A binder for this site on the acylphosphatase from Dothideomycetes must recognize a chemically mixed surface. One helix presents carboxylates, histidines and aliphatic side chains close together, and neighboring strands add polar groups and backbone edges. The problem is to cover this surface without stranding groups that would otherwise bond to water.

Target sequence: MTSKRISYTVKGEVQGVSFRYYTCKEARKVGVTGFVTNASDGTVQGEAQGDENAIEDFLHYLHKGPSAASVTGVEQSDMATKADENGFSQK

The starting binder, a nanobody: QVQLQESGGGLVQAGGSLRLSCVASGRISDRNFMVWFRQAPGKERKFVAAILRGKTSYAESVKGRFTISRDNAKNTVHLQMNSLKPEDTAVYYCHSYSALYSKSYWGKGTQVTVSS

Folding the sequences together gives this model.
């Protein structure tokens, strides 16, 4: 199976709505490793690594977000995979 | 490469229904995200619904009223909009996105106007 790593940015009304908490839950459910953080520009950002289906399912979730969020866009870029990464964390 | 064309918008009374369609000029597959966004006058574009490999998701404001579906044989994605409210008035955009190839395409939008 081919592992893929992405950086991502979620735009919208996405901070202060438990976005990071629920993103970690979804990441563990779909099987991606990485992290999520609130950026100073008001976006939610991070990196995610997993197989192609897991990354697709993760990005699908990011478009919706938690019920209190209002997502206006999701962007991604490919990046190099990391060896020996475990878990998904809030930063 | 891929061009998206929305149709099915129009003027409808509150409580009514509309069915939007988005036809792609190139082939789309279950691996492409198909997403509807909408933009009300003077507001940012917002997520409405998405479908990927049969999995659907909806913004909370439309859940239970809107249904996204996909017809790969016709290269088309639909948004069935029921129980429409004036707050649903917006330009609705179809968006196609491939996470694997990092490619995205936007349609030109179709206007939906819900009168009270």
């Amino acid at each position: 199976m081919t592992s893929k790593r992405i950086s991502y940015t979620v735009k919208g009304e996405v901070q202060g709505v438990s976005f990071r908490y629920y993103t970690c839950k979804e990441a563990r459910k779909v099987g991606v490793t990485g992290f999520v953080t609130n950026a100073s520009d008001g976006t939610v950002q991070g990196e995610a690594q997993g197989d192609e289906n897991a990354i697709e399912d993760f990005l699908h979730y990011l478009h919706k977000g938690p019920s209190a969020a209002s997502v206006t866009g999701v962007e991604q870029s490919d990046m190099a995979t990391k060896a020996d990464e475990n878990g998904f964390s809030q930063k | 490469q891929v061009q998206l064309q929305e149709s099915g918008g129009g003027l409808v009374q509150a409580g009514g229904s509309l069915r939007l369609s988005c036809v792609a000029s190139g082939r789309i597959s279950d691996r492409n995200f198909m997403v509807w966004f909408r933009q009300a006058p003077g507001k940012e574009r917002k997520f409405v619904a998405a479908i990927l490999r049969g999995k659907t998701s909806y913004a909370e404001s439309v859940k239970g009223r809107f249904t996204i579906s996909r017809d790969n044989a016709k290269n088309t994605v639909h948004l069935q909009m029921n129980s429409l409210k004036p707050e649903d008035t917006a330009v609705y955009y179809c968006h196609s996105y491939s996470a694997l190839y990092s490619k995205s395409y936007w349609g030109k939008g179709t206007q939906v106007t819900v009168s009270s």

Residues are numbered sequentially along each chain, not by an antibody scheme. All structures and binding effects here are computed; none is measured.

At the outset, the binder's F33 lies across the target's E56, L59, H60 and H63. CDR2 meets the same helix, where the binder's R53 and K55 pair with its acids. Framework residue F47 touches the target's H63 and K64 and shares a backbone hydrogen bond with its V71, while CDR3 reaches the target's E52 and Q76. Each mutant is made from, and compared with, the best design so far, called the incumbent.

## Mutant 1: Y58H/A99M

Should Y58H/A99M be adopted, the target is predicted to be held about equally tightly. In CDR2, either residue at position 58 only grazes the target's K64. In CDR3, A99 makes a backbone hydrogen bond to the target's Q76, whereas M99 lies against its K4, I55 and E56. The binder's F33 also loses touch with the target's E56, so gains and losses may cancel. The starting design remains the incumbent.

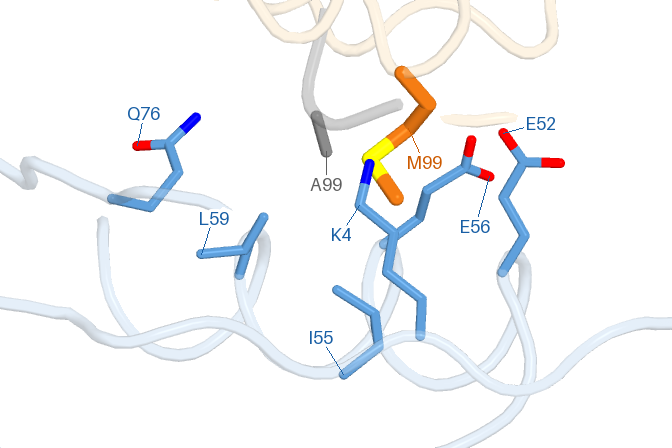
A99M, with the old side chain gray, the new one orange, and target residues including K4, I55 and E56 blue. Here and below, any dashes link polar atoms that lie close in one sampled model; the text goes by what most predictions agree on, which may be fewer bonds.

## Mutant 2: Y97F

For the complex, Y97F is expected to be roughly affinity-neutral. Y97 in CDR3 rests on the target's Q76 and hydrogen-bonds to it. F97, lacking the hydroxyl, rests on the target's H63 instead. The bond appears dispensable when the ring finds other packing. Tyrosine stays.

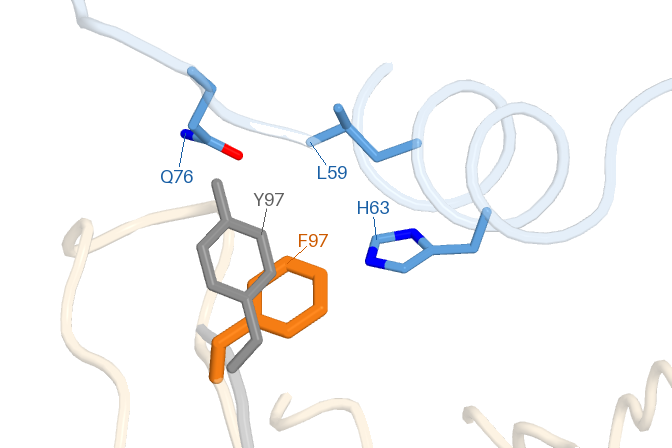
Y97F with the target's L59, H63 and Q76.

## Mutant 3: F33R

The predicted effect of F33R on affinity is severely detrimental. The CDR1 phenyl ring spans the target's E56, L59, H60 and H63, but with arginine no reliable binding mode emerges. Although an acid is nearby, a flexible, strongly hydrated cation is probably a poor replacement for a flat nonpolar face. F33 is retained.

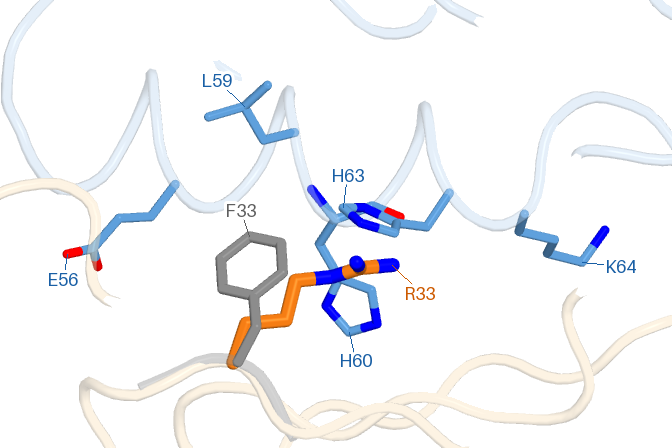
F33R laid onto the earlier design's pose, with the target's E56, L59, H60 and H63.

## Mutant 4: S57L

Modeling suggests that, upon S57L, the binder gains affinity. Serine at this CDR2 position hydrogen-bonds to the target's H60 and touches its K64; leucine packs against both. Elsewhere, the binder's V35 reaches the target's H63, and its K55 gains a backbone hydrogen bond to the target's H60. Covering an imidazole ring and a lysine's methylenes seems worth more than the serine's bond. This mutant becomes the incumbent.

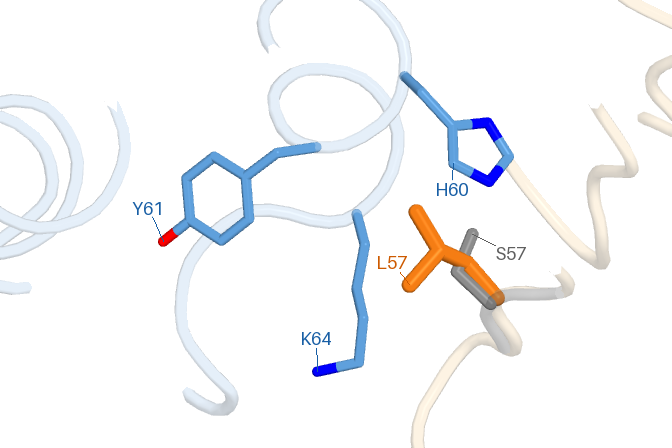
S57L with the target's H60, Y61 and K64.

## Mutant 5: A50Q/A99L

The interface of A50Q/A99L is predicted to be far poorer than the incumbent's. A50 in CDR2 just brushes the target's H60, and the backbone of A99 bonds to the target's K4 and Q76. The mutant has no dependable placement. Crowding is plausible, but the earlier tolerance of methionine at 99 argues against blaming size alone there. Neither substitution is kept.

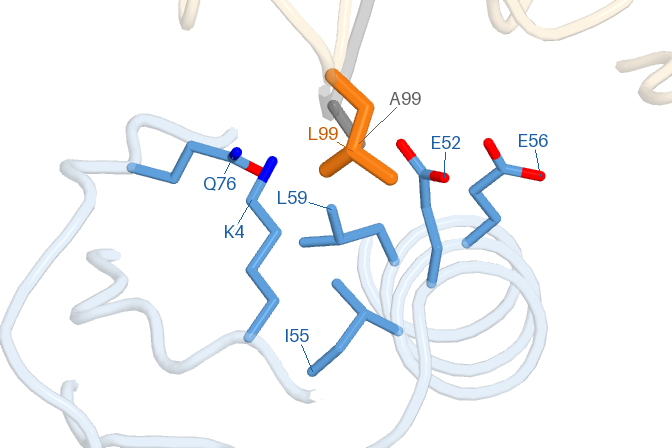
A99L with the target's K4, I55, E56 and Q76.

## Mutant 6: K55Q

With K55Q, the target should be held about as tightly, according to the prediction. The CDR2 lysine's salt bridge to the target's D57 disappears, while the backbone hydrogen bond to the target's H60 survives. This ion pair may yield little more than it costs in desolvation. The incumbent stands.

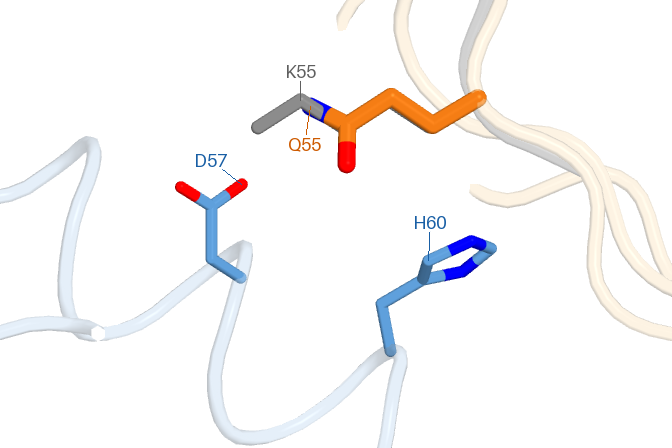
K55Q with the target's D57 and H60.

## Mutant 7: L52W/S102N

L52W/S102N is computed to be a strongly affinity-reducing change. In the incumbent, L52 of CDR2 sits against the target's E56 and H60, and S102 of CDR3 hydrogen-bonds to its Q76 and D78. No convincing complex is found for the mutant. An indole may be too large beside the helix, although asparagine could contribute to the loss. Both substitutions are dropped.

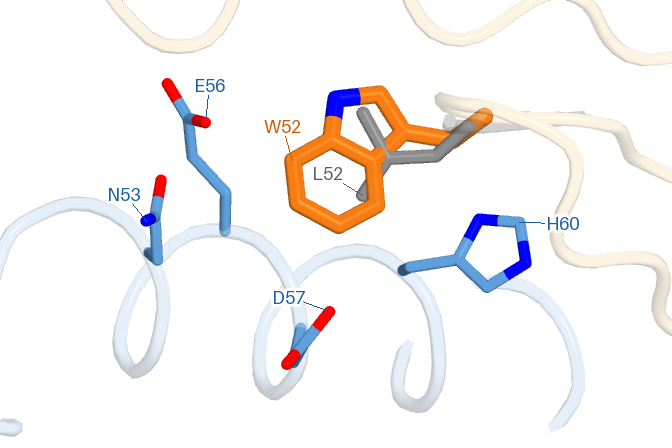
L52W with the target's N53, E56, D57 and H60.

## Mutant 8: I51D/S102Y

The expected effect of I51D/S102Y on affinity is detrimental. Position 51 in CDR2 has only glancing contact with the target's H60, before and after. Y102 gives up serine's hydrogen bond to the target's Q76, but lies along its Q76, S77 and D78 and bonds to both the side chain and backbone of D78. These contacts do not explain the decline; a charge replacing isoleucine might disturb the binder's own packing. The pair is set aside.

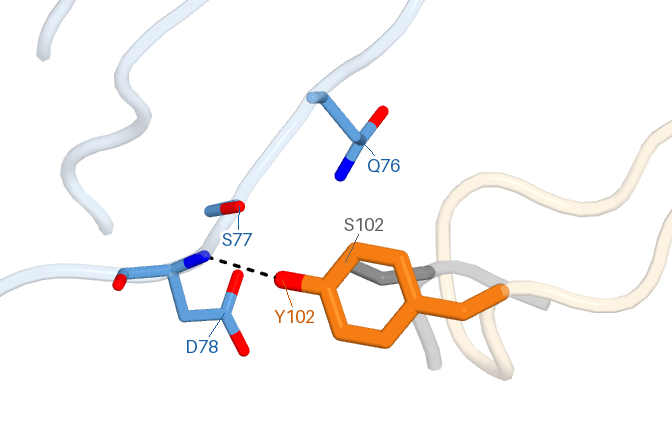
S102Y with the target's Q76, S77 and D78.

## Mutant 9: Y58W

Upon Y58W, the modeled binder essentially retains its affinity. Tryptophan, like tyrosine, only skims the target's K64, and the binder's framework E60 loses contact with the target's S67. A larger ring presumably adds little where it has so little target to cover. Y58 remains.

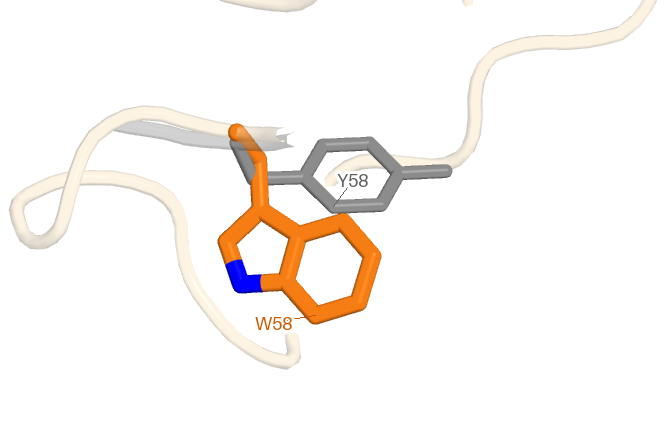
Y58W, with no target residue close enough to be drawn.

## Mutant 10: T56S/L100Y

T56S/L100Y is predicted to give an interface about equal to the incumbent's. In CDR2, the faint contact of T56 with the target's H60 fades, and the binder's K55 loses its backbone bond to that histidine. In CDR3, tyrosine leans on the target's E52 as leucine does, leaving its charge unanswered. Neither substitution is carried forward.

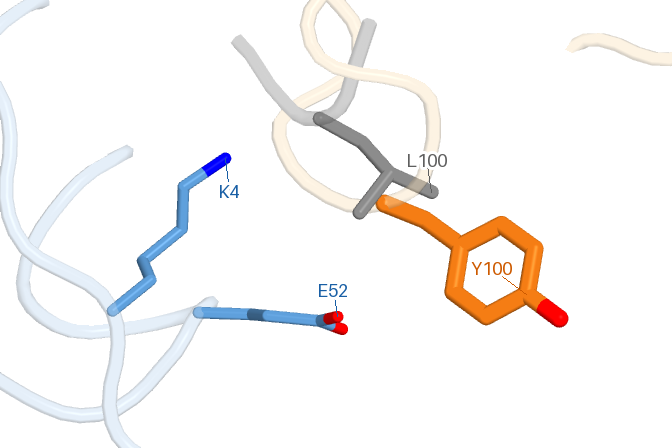
L100Y with the target's K4 and E52.

## Mutant 11: L52F

Should L52F be adopted, the target is expected to be held far more weakly. Leucine fits against the target's E56 and H60, whereas phenylalanine leaves the binder without a well-defined position on the target. Since both are nonpolar, shape or bulk is the likely cause, consistent with the earlier tryptophan mutant. Leucine stays.

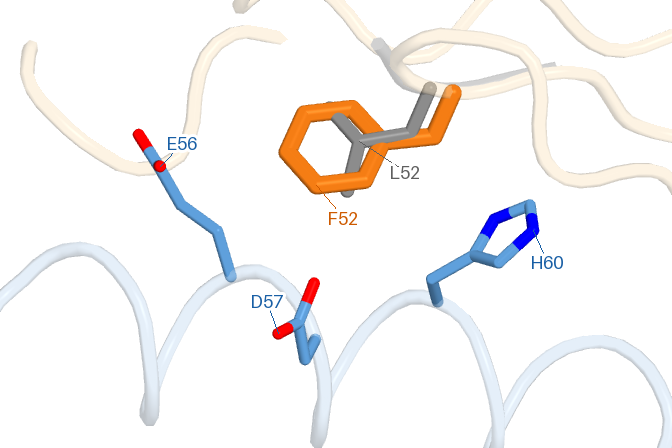
L52F with the target's E56, D57 and H60.

## Mutant 12: A99V/L100R

For the complex, A99V/L100R is a predicted affinity-enhancing change. V99 keeps alanine's backbone bond to the target's K4, loses that to its Q76, and adds packing against its K4, I55 and E56. R100 preserves leucine's contact with the target's E52 and adds a salt bridge. These gains apparently outweigh the binder's F37 leaving the target's T72 and its S102 releasing the target's Q76. Both substitutions enter the new incumbent, and their contributions cannot be separated.

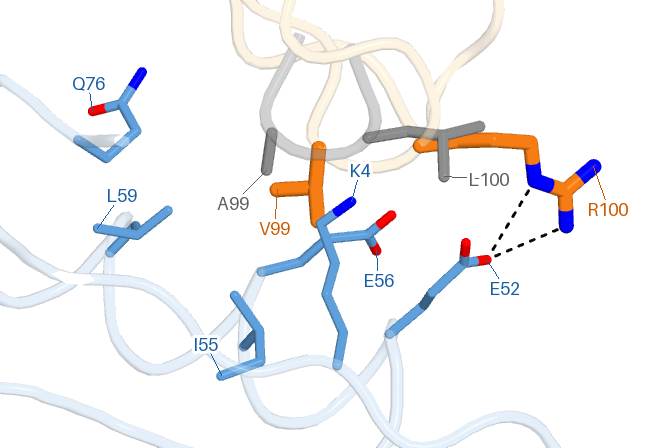
A99V/L100R with the target's K4, E52, I55 and E56.

## Mutant 13: S104A

The computed effect of S104A on affinity is strongly beneficial. Neither residue at this CDR3 position touches the target consistently, yet the interface shifts. The binder's F37, L52 and Y97 gain packing on the target's H63, D57 and L59, respectively. Meanwhile, the binder's R31 loses its salt bridge to the target's E56, and its K55 and Y97 lose hydrogen bonds to the target's H60 and Q76. The cause is presumably indirect, perhaps an altered loop conformation. This mutant becomes the incumbent.

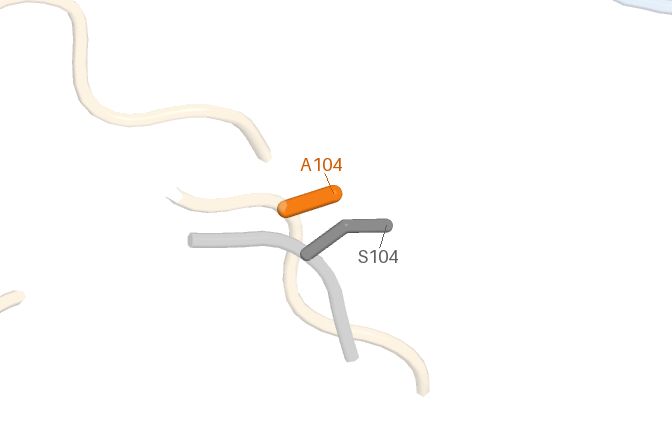
S104A, with no target residue near enough to be drawn.

## Mutant 14: V35N/L57I

Modeling suggests that, upon V35N/L57I, the binder loses much of its affinity. In CDR1, asparagine nearly abandons valine's contact with the target's H63. I57 keeps leucine's partners, the target's H60 and K64, and adds H63. The binder's R31 regains its salt bridge, but its F37, F47 and L52 lose packing on the target's H63, K64 and D57, respectively. Either substitution could be loosening the fit along the helix, and neither is kept.

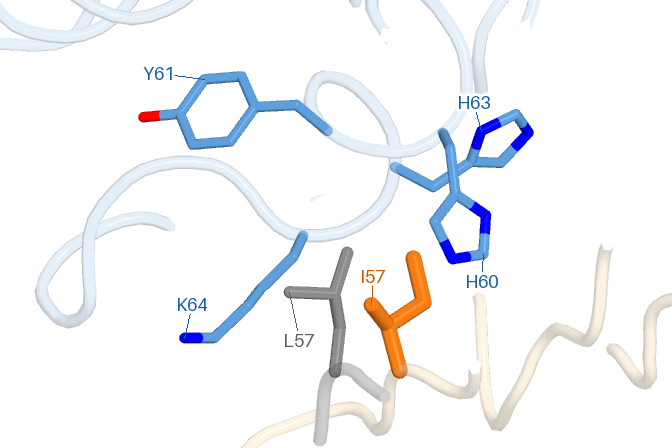
L57I with the target's H60, H63 and K64.

## Mutant 15: N32A

The predicted interface of N32A is about as good as the incumbent's. The CDR1 asparagine hydrogen-bonds to the target's E56, which alanine scarcely reaches. Water may serve that carboxylate nearly as well as the amide does. N32 stays.

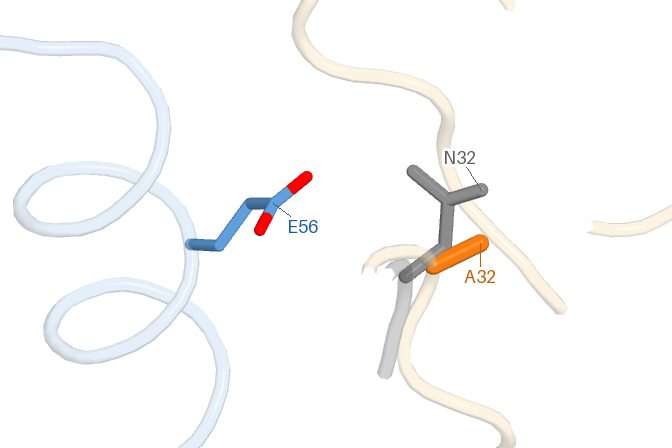
N32A with the target's E56.

## Mutant 16: N32D/S102K

With N32D/S102K, the predicted hold on the target is far weaker. D32 loses asparagine's bond to the target's E56, possibly through repulsion, since losing that bond with alanine costs little. K102 exchanges serine's hydrogen bonds to the target's K4 and D78 for packing and a salt bridge with D78. The binder's R31 and K55 recover their polar contacts, but the packing gained with S104A disappears. Either new charge could be responsible, and the incumbent stands.

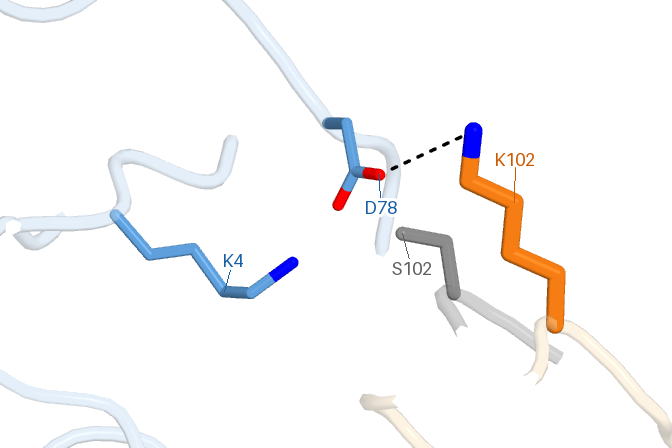
S102K with the target's K4 and D78.

## Mutant 17: L52P/Y97D

L52P/Y97D is expected to reduce affinity sharply. The binder's L52 covers the target's E56, D57 and H60, and its Y97 covers the target's L59 and Q76; the mutant yields no credible docked arrangement. Proline may distort CDR2, while aspartate would bring a charge toward the target's nonpolar L59. Both are discarded.

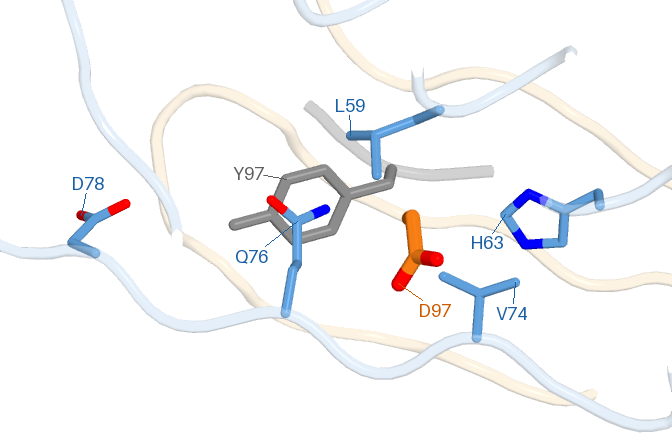
Y97D with the target's L59, H63 and Q76.

## What the site asks of a binder

The best design is mutant 13, carrying S57L/A99V/L100R/S104A. Its modeled interface is confident, and it is predicted to bind far better than the start.

Final sequence: QVQLQESGGGLVQAGGSLRLSCVASGRISDRNFMVWFRQAPGKERKFVAAILRGKTLYAESVKGRFTISRDNAKNTVHLQMNSLKPEDTAVYYCHSYSVRYSKAYWGKGTQVTVSS

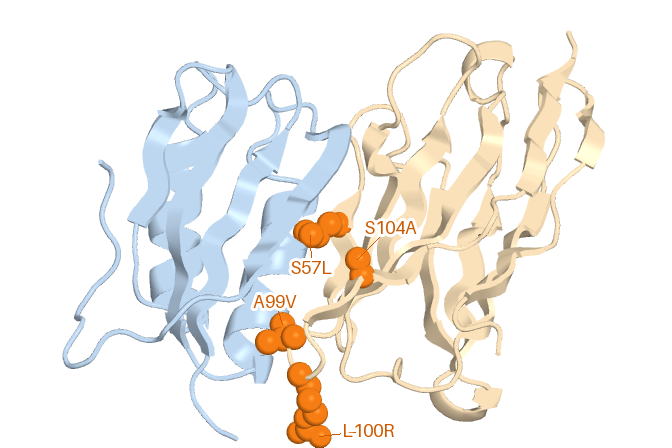
The final complex, target pale blue and binder pale orange, with side chains that differ from the start as orange spheres.

The predictions favor well-fitted nonpolar cover for the target's helix from E56 to K64. In the binder, this means phenylalanine at 33 and leucine at 52 and 57, supported by V35, F37, F47 and an aromatic ring at 97. In CDR3, they favor valine at 99, against the target's I55, together with arginine at 100, paired with the target's E52. Alanine is preferred to serine at 104, despite making no steady contact.

Polar contacts appear less decisive individually: those of the binder's N32, K55 and Y97 side chains can each be given up at little predicted cost. Serine remains the prudent choice at 102, facing the target's K4 and D78, although its replacements appear only in double mutants.

The clearest things to avoid are arginine at binder position 33 and an aromatic ring at 52. Acids at 32, 51 or 97, polar residues at 35 or 50, and proline at 52 are suspect on paired evidence alone. Throughout, the predictions favor preserving the packing along the helix over adding a salt bridge at its expense.